Researcher: The target is a bacterial SH3 domain-containing protein: MLKRPKNDRSTWSVNRGDKAMDKGRVKSDTGLNLRDKPNGHVIGVLRHNEEVELLDEVSFFRVRNRAGEIGYVHGDYLEQLPAGTGTSAAGTWSPHFEPVTYANARFVGEKIRVDRDFTPELDKIAGFAEQTDLQIWVTSSIRQLNNQVNGAIVKPAAKSCHHIGHAIDMNLLYRNELYNSKKLRKSHHPKLPGPLLDFIQLLRKDATLRWGGDFTTEDPVHIDDNLYNRDTVLYQAKLDNRVNRLNA

The starting binder is a nanobody: QVQLQESGGGLVQAGGSLRLSCTASGRTSGIFSMGWFRQAPGKEREFVATVLWFVDNPDYADSVKGRFTISRDNAKNTVYLQMNSLKPEDTAVYYCAALVLDADDPDDTERYWGQGTQVTVSS

Backbone model:
Amino acid sequence: MLKRPKNDRSTWSVNRGDKAMDKGRVKSDTGLNLRDKPNGHVIGVLRHNEEVELLDEVSFFRVRNRAGEIGYVHGDYLEQLPAGTGTSAAGTWSPHFEPVTYANARFVGEKIRVDRDFTPELDKIAGFAEQTDLQIWVTSSIRQLNNQVNGAIVKPAAKSCHHIGHAIDMNLLYRNELYNSKKLRKSHHPKLPGPLLDFIQLLRKDATLRWGGDFTTEDPVHIDDNLYNRDTVLYQAKLDNRVNRLNA
Amino acid sequence: QVQLQESGGGLVQAGGSLRLSCTASGRTSGIFSMGWFRQAPGKEREFVATVLWFVDNPDYADSVKGRFTISRDNAKNTVYLQMNSLKPEDTAVYYCAALVLDADDPDDTERYWGQGTQVTVSS
Repeated sequence: MLKRPKNDRSTWSVNRGDKAMDKGRVKSDTGLNLRDKPNGHVIGVLRHNEEVELLDEVSFFRVRNRAGEIGYVHGDYLEQLPAGTGTSAAGTWSPHFEPVTYANARFVGEKIRVDRDFTPELDKIAGFAEQTDLQIWVTSSIRQLNNQVNGAIVKPAAKSCHHIGHAIDMNLLYRNELYNSKKLRKSHHPKLPGPLLDFIQLLRKDATLRWGGDFTTEDPVHIDDNLYNRDTVLYQAKLDNRVNRLNA
Repeated sequence: QVQLQESGGGLVQAGGSLRLSCTASGRTSGIFSMGWFRQAPGKEREFVATVLWFVDNPDYADSVKGRFTISRDNAKNTVYLQMNSLKPEDTAVYYCAALVLDADDPDDTERYWGQGTQVTVSS
């Protein structure tokens, strides 16, 4: 596999002249009308727990949903989130499973297939690898779905971010030495070079990413974004979309 | 099992150059990476340079960046270390190393070492 171009992370902290985007979450169990102006015509409905970007406040919030649509919602039905919470990828989240090929200089080996909405998390993981002078060799990403009932593929009983392309299994490379599942186990950490421990700590500190070494059944090569817990509706929508496409 | 044979060491004046070679033989189909380490008297063995076998991905210790270049010839199972602008502190035994994927578990690896070649840099 050819060496990937290095992704420059000098702009990750975003221009300090910009405010962090405030976010809100729909409190109403029955949804919340999105209107074209305050007390205007309904142009859509937001779901319970749907997150929005808060733009202005005038008894109605002017908001942008995941699809990039801008409208107004009544503020009494929003819970305003602390700055910097929620998802980091504004306006790009989709209820569809959309596999794309991903490449970055820090990912050596074969090109990676993930859901498009997971690519910002891969960029972040690449940034952590850049900070620690590591490279990443992905061994698994999108998991094949093979269970059938009456000739149709069905959703797996167990939840996994691999089912929707929001996870990778990986080995780490430091000075071209391979650090696999055996070597990344917590019991082996006293023997790991410092950069490997630093990379793991960056994963553990991240607001969105999960490192599988902290799972009840230790899986230290696994990284995901915990979508099935963070947004169960979106997880199921992407999984349903994927299963429908496989059965088409 | 893999055998590594180094060559190219010797005596050189500061500022000079040497080129080391290391040829792998035996079960070479599983080679994952090859590279060089060195050990000066009274010191622990230290990393110098390495390259992945299937991707052009050289990596260097900070102390040799810009002066040393690692390269490989996969057809000959050979890795080279071009050492320029040599300093007395580069004096050491240089060891070739290969990291080979285990035939029974390709996610596991085994490291092999050469016998070493002496590099001496005089002032």

Where do they meet?

Modeller: Mainly along target residues Leu173 to Lys183, which span strand, loop and helix, and at nearby Gln135 and Trp137. The binder's CDR1 covers a hydrophobic patch, CDR2 surrounds target Asn176, and CDR3 reaches target Glu177 and Lys182. Numbering runs sequentially along each chain, with no antibody scheme. All structures and binding outcomes here are computed predictions, not measurements.

Researcher: What does p.Leu99Glu + p.Arg111Val do to the binder?

Modeller: That mutant is far inferior to the start by the score. In CDR3, Leu99 grazes target Glu177, and Arg111 forms a salt bridge with it. The mutant has no reliable placement, but removing a positive partner while adding an acid beside that glutamate is plausibly unfavorable.

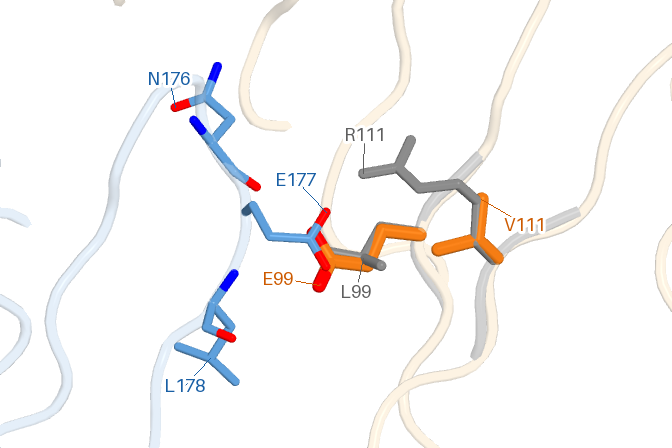
The p.Leu99Glu + p.Arg111Val mutant is laid onto the earlier pose, with old side chains gray, new ones orange, and target Asn176, Glu177 and Leu178 blue. Each close-up shows one of several predicted models, with close polar atoms joined by dashes; a bond that most other predictions lack is treated as absent in the text.

Researcher: And p.Asp107Gly?

Modeller: By the score, it is inferior to the start. Asp107 in CDR3 hydrogen-bonds to target Asn180 through its backbone, which glycine could also do. Added flexibility may be the cost, though the mutant's pose is too uncertain to tell.

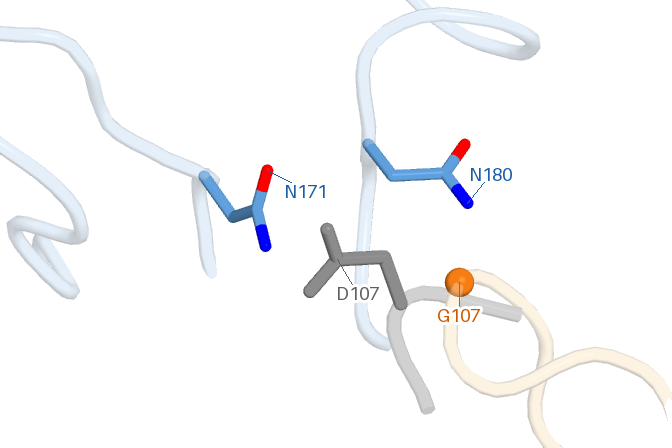
The p.Asp107Gly substitution is shown with target Asn171 and Asn180.

Researcher: How does p.Asp108Arg fare?

Modeller: It scores as far inferior. Asp108 in CDR3 makes a salt bridge with target Lys182, so reversing its charge probably turns attraction into repulsion. No dependable pose emerges.

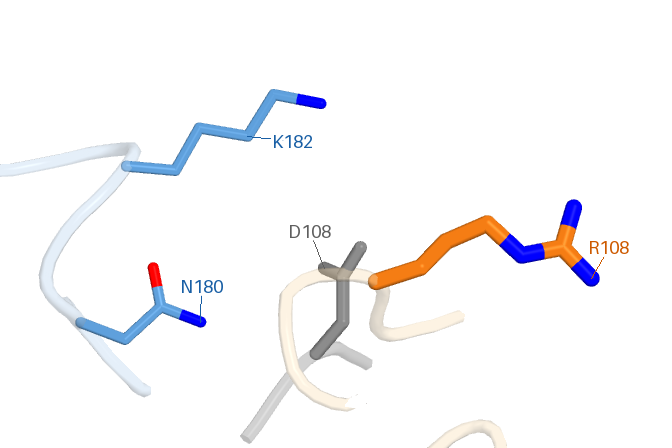
Target Asn180 and Lys182 appear beside p.Asp108Arg.

Researcher: What about p.Phe32Trp + p.Leu52Val + p.Leu99Ala?

Modeller: This is far inferior by the score. Phe32 in CDR1 rests against target Trp137, Leu173 and Leu178, and Leu52 in CDR2 against Leu173 and Asn176. Enlarging one side chain while trimming two may spoil the fit, but the placement is unresolved and no substitution can be singled out.

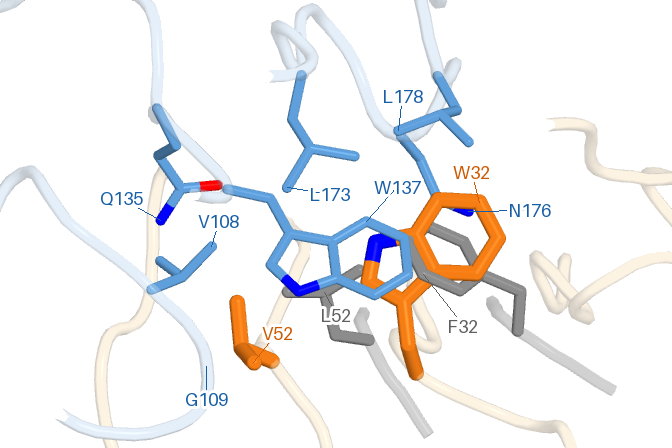
The p.Phe32Trp + p.Leu52Val substitutions are shown among target residues including Trp137, Leu173, Asn176 and Leu178.

Researcher: And p.Phe32Tyr + p.Asp59Leu?

Modeller: Inferior by the score, so the start remains the best design so far. Asp59 in CDR2 touches target Arg175 but lies near the like-charged Asp133. Leucine would remove that repulsion along with any attraction to the arginine, while Tyr32 would bring a hydroxyl to the hydrophobic patch. Without a trustworthy pose, either could be responsible.

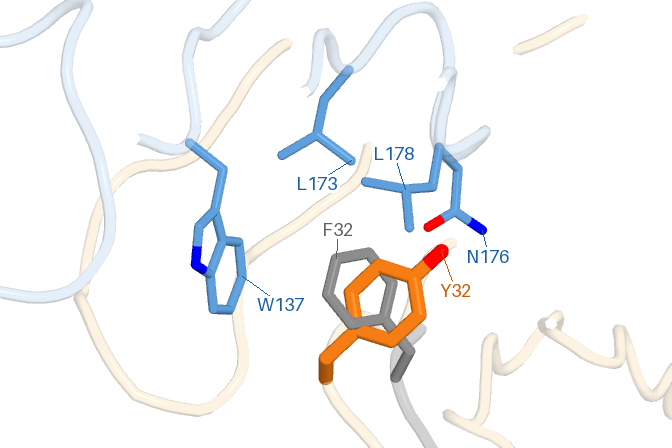
The p.Phe32Tyr substitution appears with target Trp137, Leu173, Asn176 and Leu178.

Researcher: What happens with p.Leu99Phe?

Modeller: It is superior by the score and becomes the best design so far. Where leucine only brushes the target, phenylalanine lies against target Glu177. The pose shifts, and binder Asp105 gains a salt bridge to target Lys182. The larger ring seems to fill space and reseat CDR3.

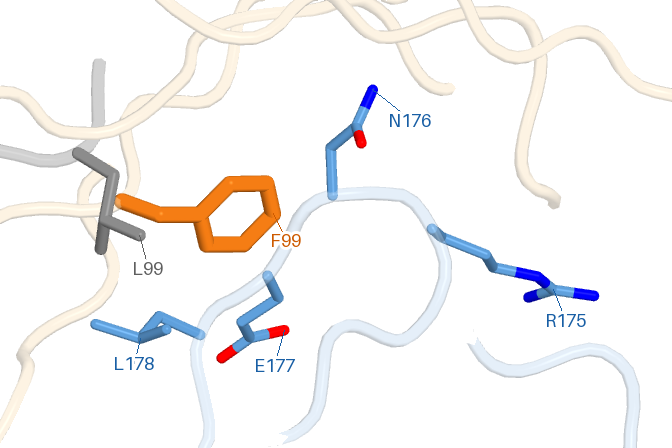
The p.Leu99Phe substitution is drawn beside target Arg175 through Leu178.

Researcher: From there, what of p.Ser33Thr + p.Phe99Leu + p.Asp107Leu?

Modeller: The score rates it far inferior. Thr33 in CDR1 hydrogen-bonds to target Asn176, though no longer to its backbone as serine does. Leu99 still meets target Glu177, and position 107 trades a backbone bond with target Lys182 for one with Asn180. The binder shifts and its Thr50 loses hold of target Arg175, so the cost may lie partly in CDR2.

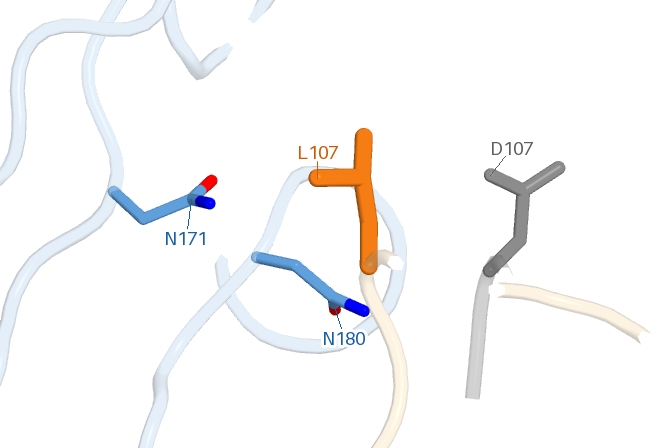
The p.Asp107Leu substitution is shown with target Asn171 and Asn180, the old binder laid onto the new pose.

Researcher: And p.Val55Tyr + p.Asp107Gly?

Modeller: This pair is superior by the score, and both carry forward. In CDR2, Val55 touches target Trp137, whereas tyrosine reaches Val108 on a target loop. Binder Leu52 takes over from Phe32 against Trp137. Gly107 bonds through its backbone to target Asn180 instead of Lys182. Since glycine alone is inferior in the starting design, tyrosine may supply the gain, but Phe99 is now present too.

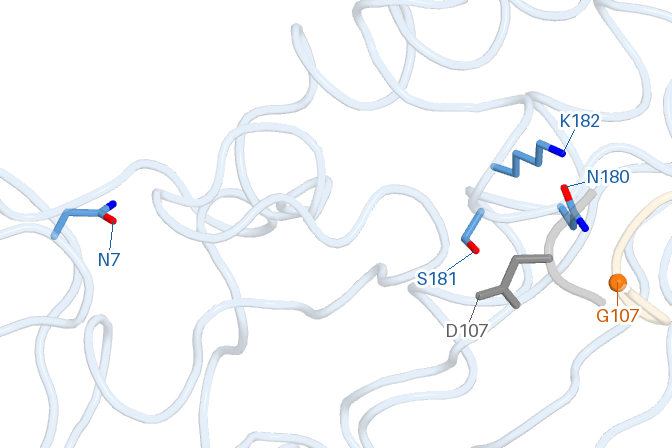
Target Asn7, Asn180, Ser181 and Lys182 are drawn around p.Asp107Gly.

Researcher: How about p.Ile31Leu + p.Glu110Tyr?

Modeller: The score is essentially unchanged, and the pair is not kept. Binder positions 31 in CDR1 and 110 in CDR3 make no lasting target contact before or after, which probably explains it.

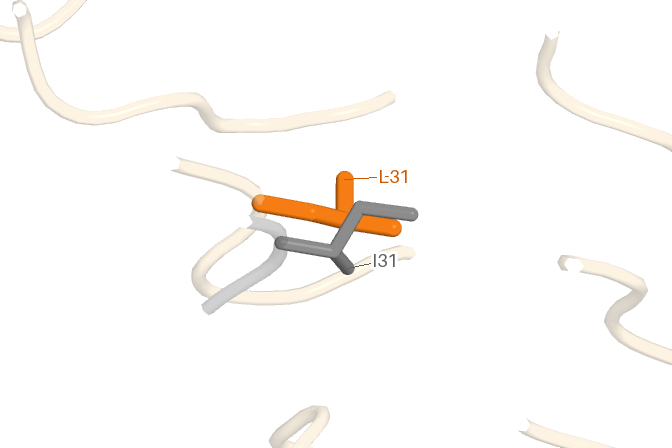
The p.Ile31Leu substitution is shown with no target residue near enough to draw.

Researcher: What does p.Phe32Met + p.Phe99His give?

Modeller: A far inferior mutant by the score. Phe32 sits against target Leu173 and Leu178, while methionine only skims Leu178. His99 keeps the contact with target Glu177 and adds packing and a hydrogen bond at Leu178. Lost hydrophobic coverage at 32 is a likely cause, though burying a polar histidine could also cost something.

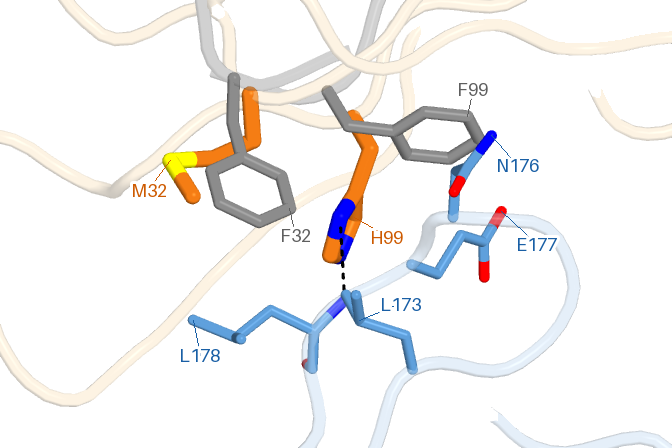
The p.Phe32Met + p.Phe99His substitutions appear with target Leu173, Asn176, Glu177 and Leu178.

Researcher: And p.Ile31Leu + p.Pro58Tyr + p.Glu110Tyr?

Modeller: By the score it is superior, and all three are kept. The substitutions at 31 and 110 are neutral as a pair, which points to Tyr58 in CDR2. Yet it hardly reaches target Asn176, just like proline, so its own contacts don't explain the gain. Replacing proline may let the backbone settle: binder Phe32 and Tyr55 now meet target Trp137, and Asp59 meets target Arg175. Meanwhile Leu52 leaves target Trp137 and Leu173, and Gly107 loses its bond to target Asn180.

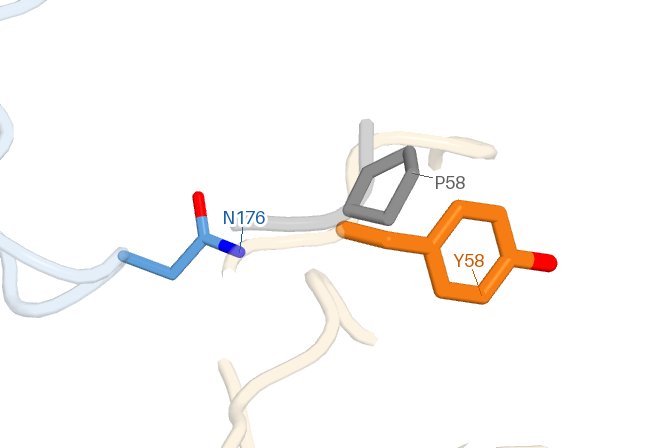
The p.Pro58Tyr substitution is shown near target Asn176.

Researcher: What about p.Val51Asp + p.Tyr55Val?

Modeller: It is far inferior by the score to the best design so far. Tyr55 covers target Gly109 and Trp137, which valine may be too short to span. Val51 in CDR2 scarcely contacts target Asn176, so a charge there might instead disturb the binder's own packing. The mutant cannot be placed with confidence.

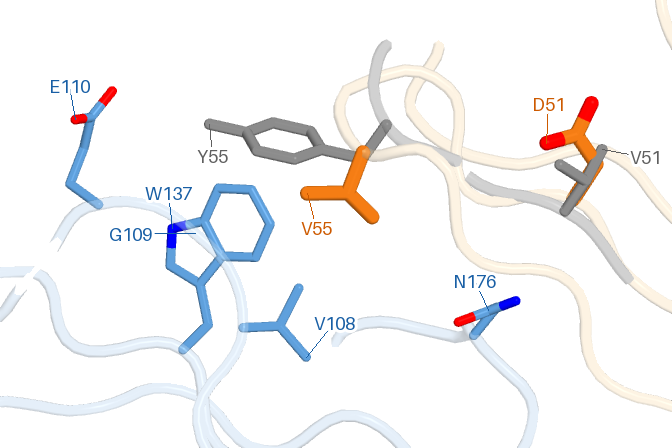
The p.Val51Asp + p.Tyr55Val mutant is laid onto the earlier pose beside target Val108, Gly109, Glu110, Trp137 and Asn176.

Researcher: And p.Tyr58Glu + p.Asp105Ile?

Modeller: That one scores as inferior. Asp105 in CDR3 forms a salt bridge with target Lys182, while isoleucine makes no stable contact. Binder Asp108 picks up the bridge, but backbone bonds from 107 and 108 disappear. Glu58 stays marginal at target Asn176 and adds an acid beside binder Asp59, now close to target Asp133. Either substitution could contribute.

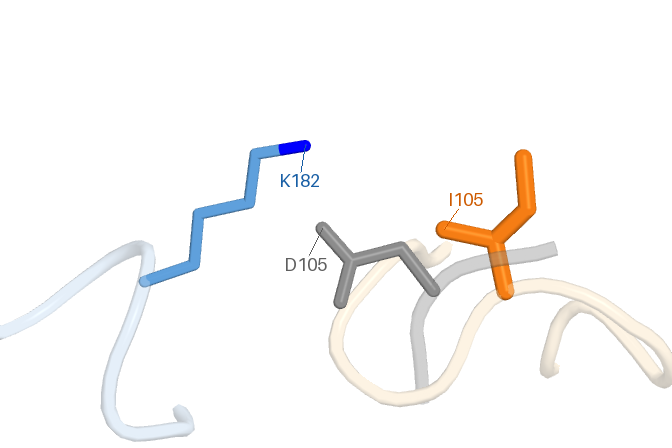
Target Lys182 is drawn with p.Asp105Ile.

Researcher: How does p.Leu52Tyr + p.Tyr55Leu + p.Asn57Thr compare?

Modeller: It comes out far inferior by the score. Asn57 in CDR2 hydrogen-bonds to target Gln135 and Asn176, whereas threonine only leans on Val108. Leu55 keeps target Trp137 but loses Gly109. Although Tyr52 adds contact with target Leu173 and a bond to the Asn176 backbone, the pose shifts and binder Thr50 releases target Arg175. The additions apparently cannot replace the polar network.

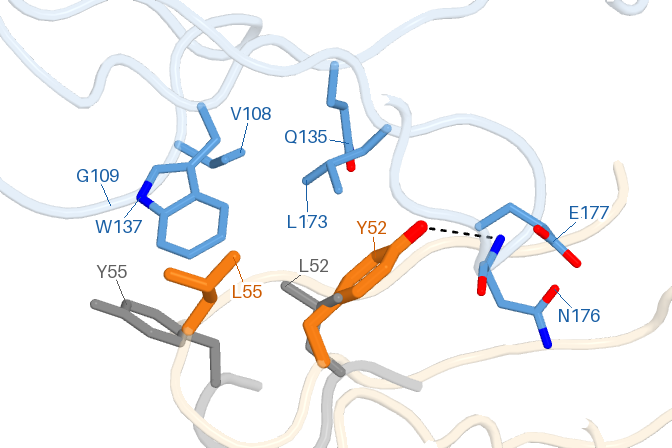
The p.Leu52Tyr + p.Tyr55Leu substitutions appear among target residues including Gly109, Trp137, Leu173 and Asn176.

Researcher: What of p.Asp102Pro + p.Asp108Asn?

Modeller: The mutant is superior by the score and becomes the best design so far. Asn108 keeps aspartate's backbone bond to target Asn180 and its contact with Lys182, but gives up a salt bridge to Lys183. Position 102 has no persistent target contact either way. Elsewhere in CDR3, Leu101 gains packing against target Leu178 and Gly107 a backbone bond with target Ser181, while some neighboring contacts lapse. Proline may stiffen the loop usefully, but the two effects are not separated.

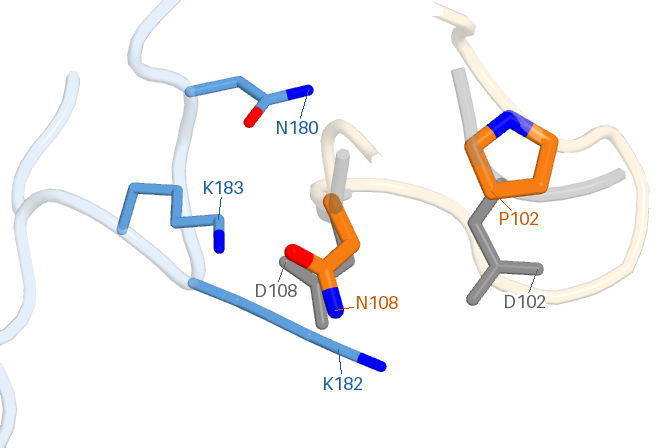
The p.Asp102Pro + p.Asp108Asn substitutions are shown with target Asn180, Lys182 and Lys183.

Researcher: And p.Phe32Tyr + p.Arg111Val?

Modeller: Far inferior by the score. No credible pose results, but valine cannot keep Arg111's salt bridge to target Glu177, and Tyr32 would add a hydroxyl near target Trp137, Leu173 and Leu178. Each substitution also appears in an earlier inferior mutant, though never alone.

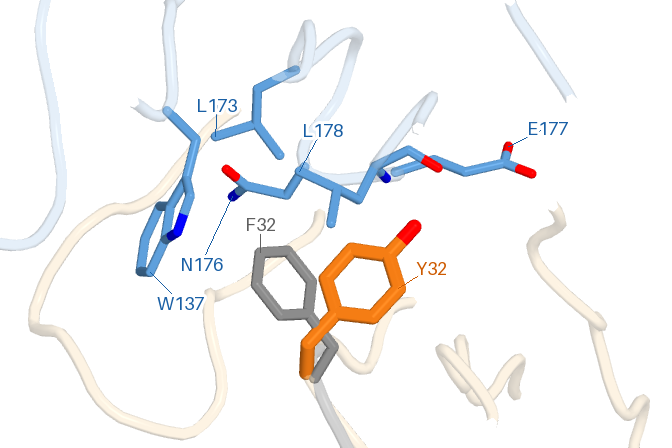
The p.Phe32Tyr substitution is laid onto the earlier pose with target Trp137, Leu173 and Asn176 through Leu178.

Researcher: What does p.Tyr55Thr + p.Pro106Leu do?

Modeller: The score marks it as far inferior. Tyr55 lies against target Gly109 and Trp137 and hydrogen-bonds to target Glu110, and the shorter threonine holds none of these. Position 106 in CDR3 only grazes target Lys182 either way, but Asp105's bridge to that lysine and Gly107's bond to target Ser181 vanish, so proline may be shaping the loop.

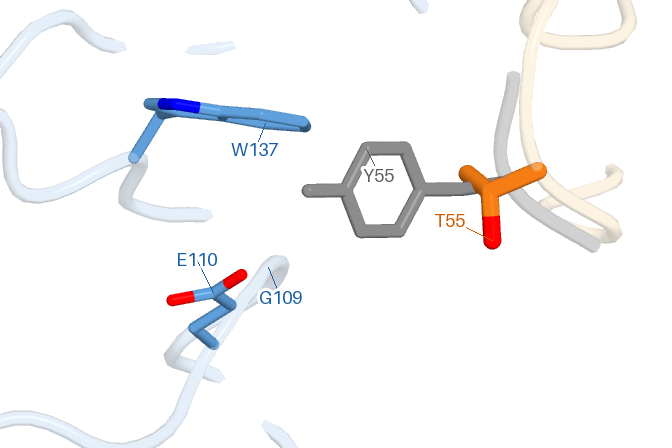
Target Gly109, Glu110 and Trp137 are drawn beside p.Tyr55Thr.

Researcher: Which design is best overall?

Modeller: The one carrying p.Ile31Leu + p.Val55Tyr + p.Pro58Tyr + p.Leu99Phe + p.Asp102Pro + p.Asp107Gly + p.Asp108Asn + p.Glu110Tyr. It is far superior to the start by the score, with a confidently predicted interface.

Its sequence is: QVQLQESGGGLVQAGGSLRLSCTASGRTSGLFSMGWFRQAPGKEREFVATVLWFYDNYDYADSVKGRFTISRDNAKNTVYLQMNSLKPEDTAVYYCAAFVLPADDPGNTYRYWGQGTQVTVSS

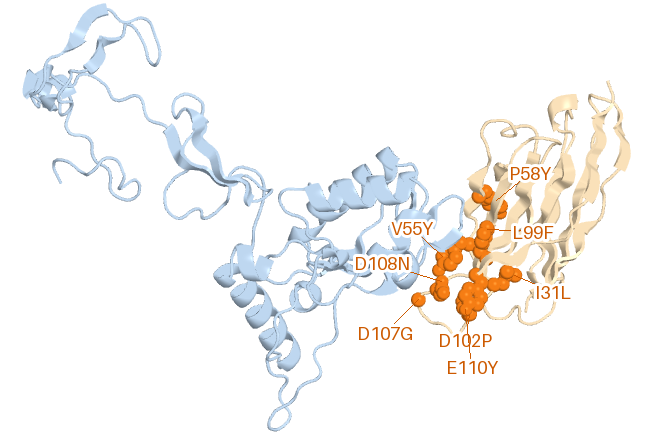
The whole final complex is shown with the target pale blue, the binder pale orange, and side chains that differ from the start as orange spheres.

Researcher: So what does this target want from a binder?

Modeller: The predictions favor well-fitted aromatic rings: Phe32 on target Trp137, Leu173 and Leu178, Tyr55 reaching the target's Gly109 and Glu110, and Phe99 against target Glu177. They also favor small polar residues, Ser33, Thr50 and Asn57, hydrogen-bonding around target Asn176, with Leu52 packed alongside and framework Phe47 against target Arg175.

In CDR3 they favor complementary charges, Arg111 for target Glu177 and Asp105 for target Lys182, and a backbone at 107 and 108 that can bond to target Asn180 through Lys182.

They disfavor arginine at 108, near the target's lysines. On the weaker evidence of combined substitutions, they also disfavor replacing Phe32 or Asn57, shortening Tyr55, and removing the charges at 105 or 111. Context appears to matter, since Gly107 is inferior alone in the starting design yet belongs to the best one.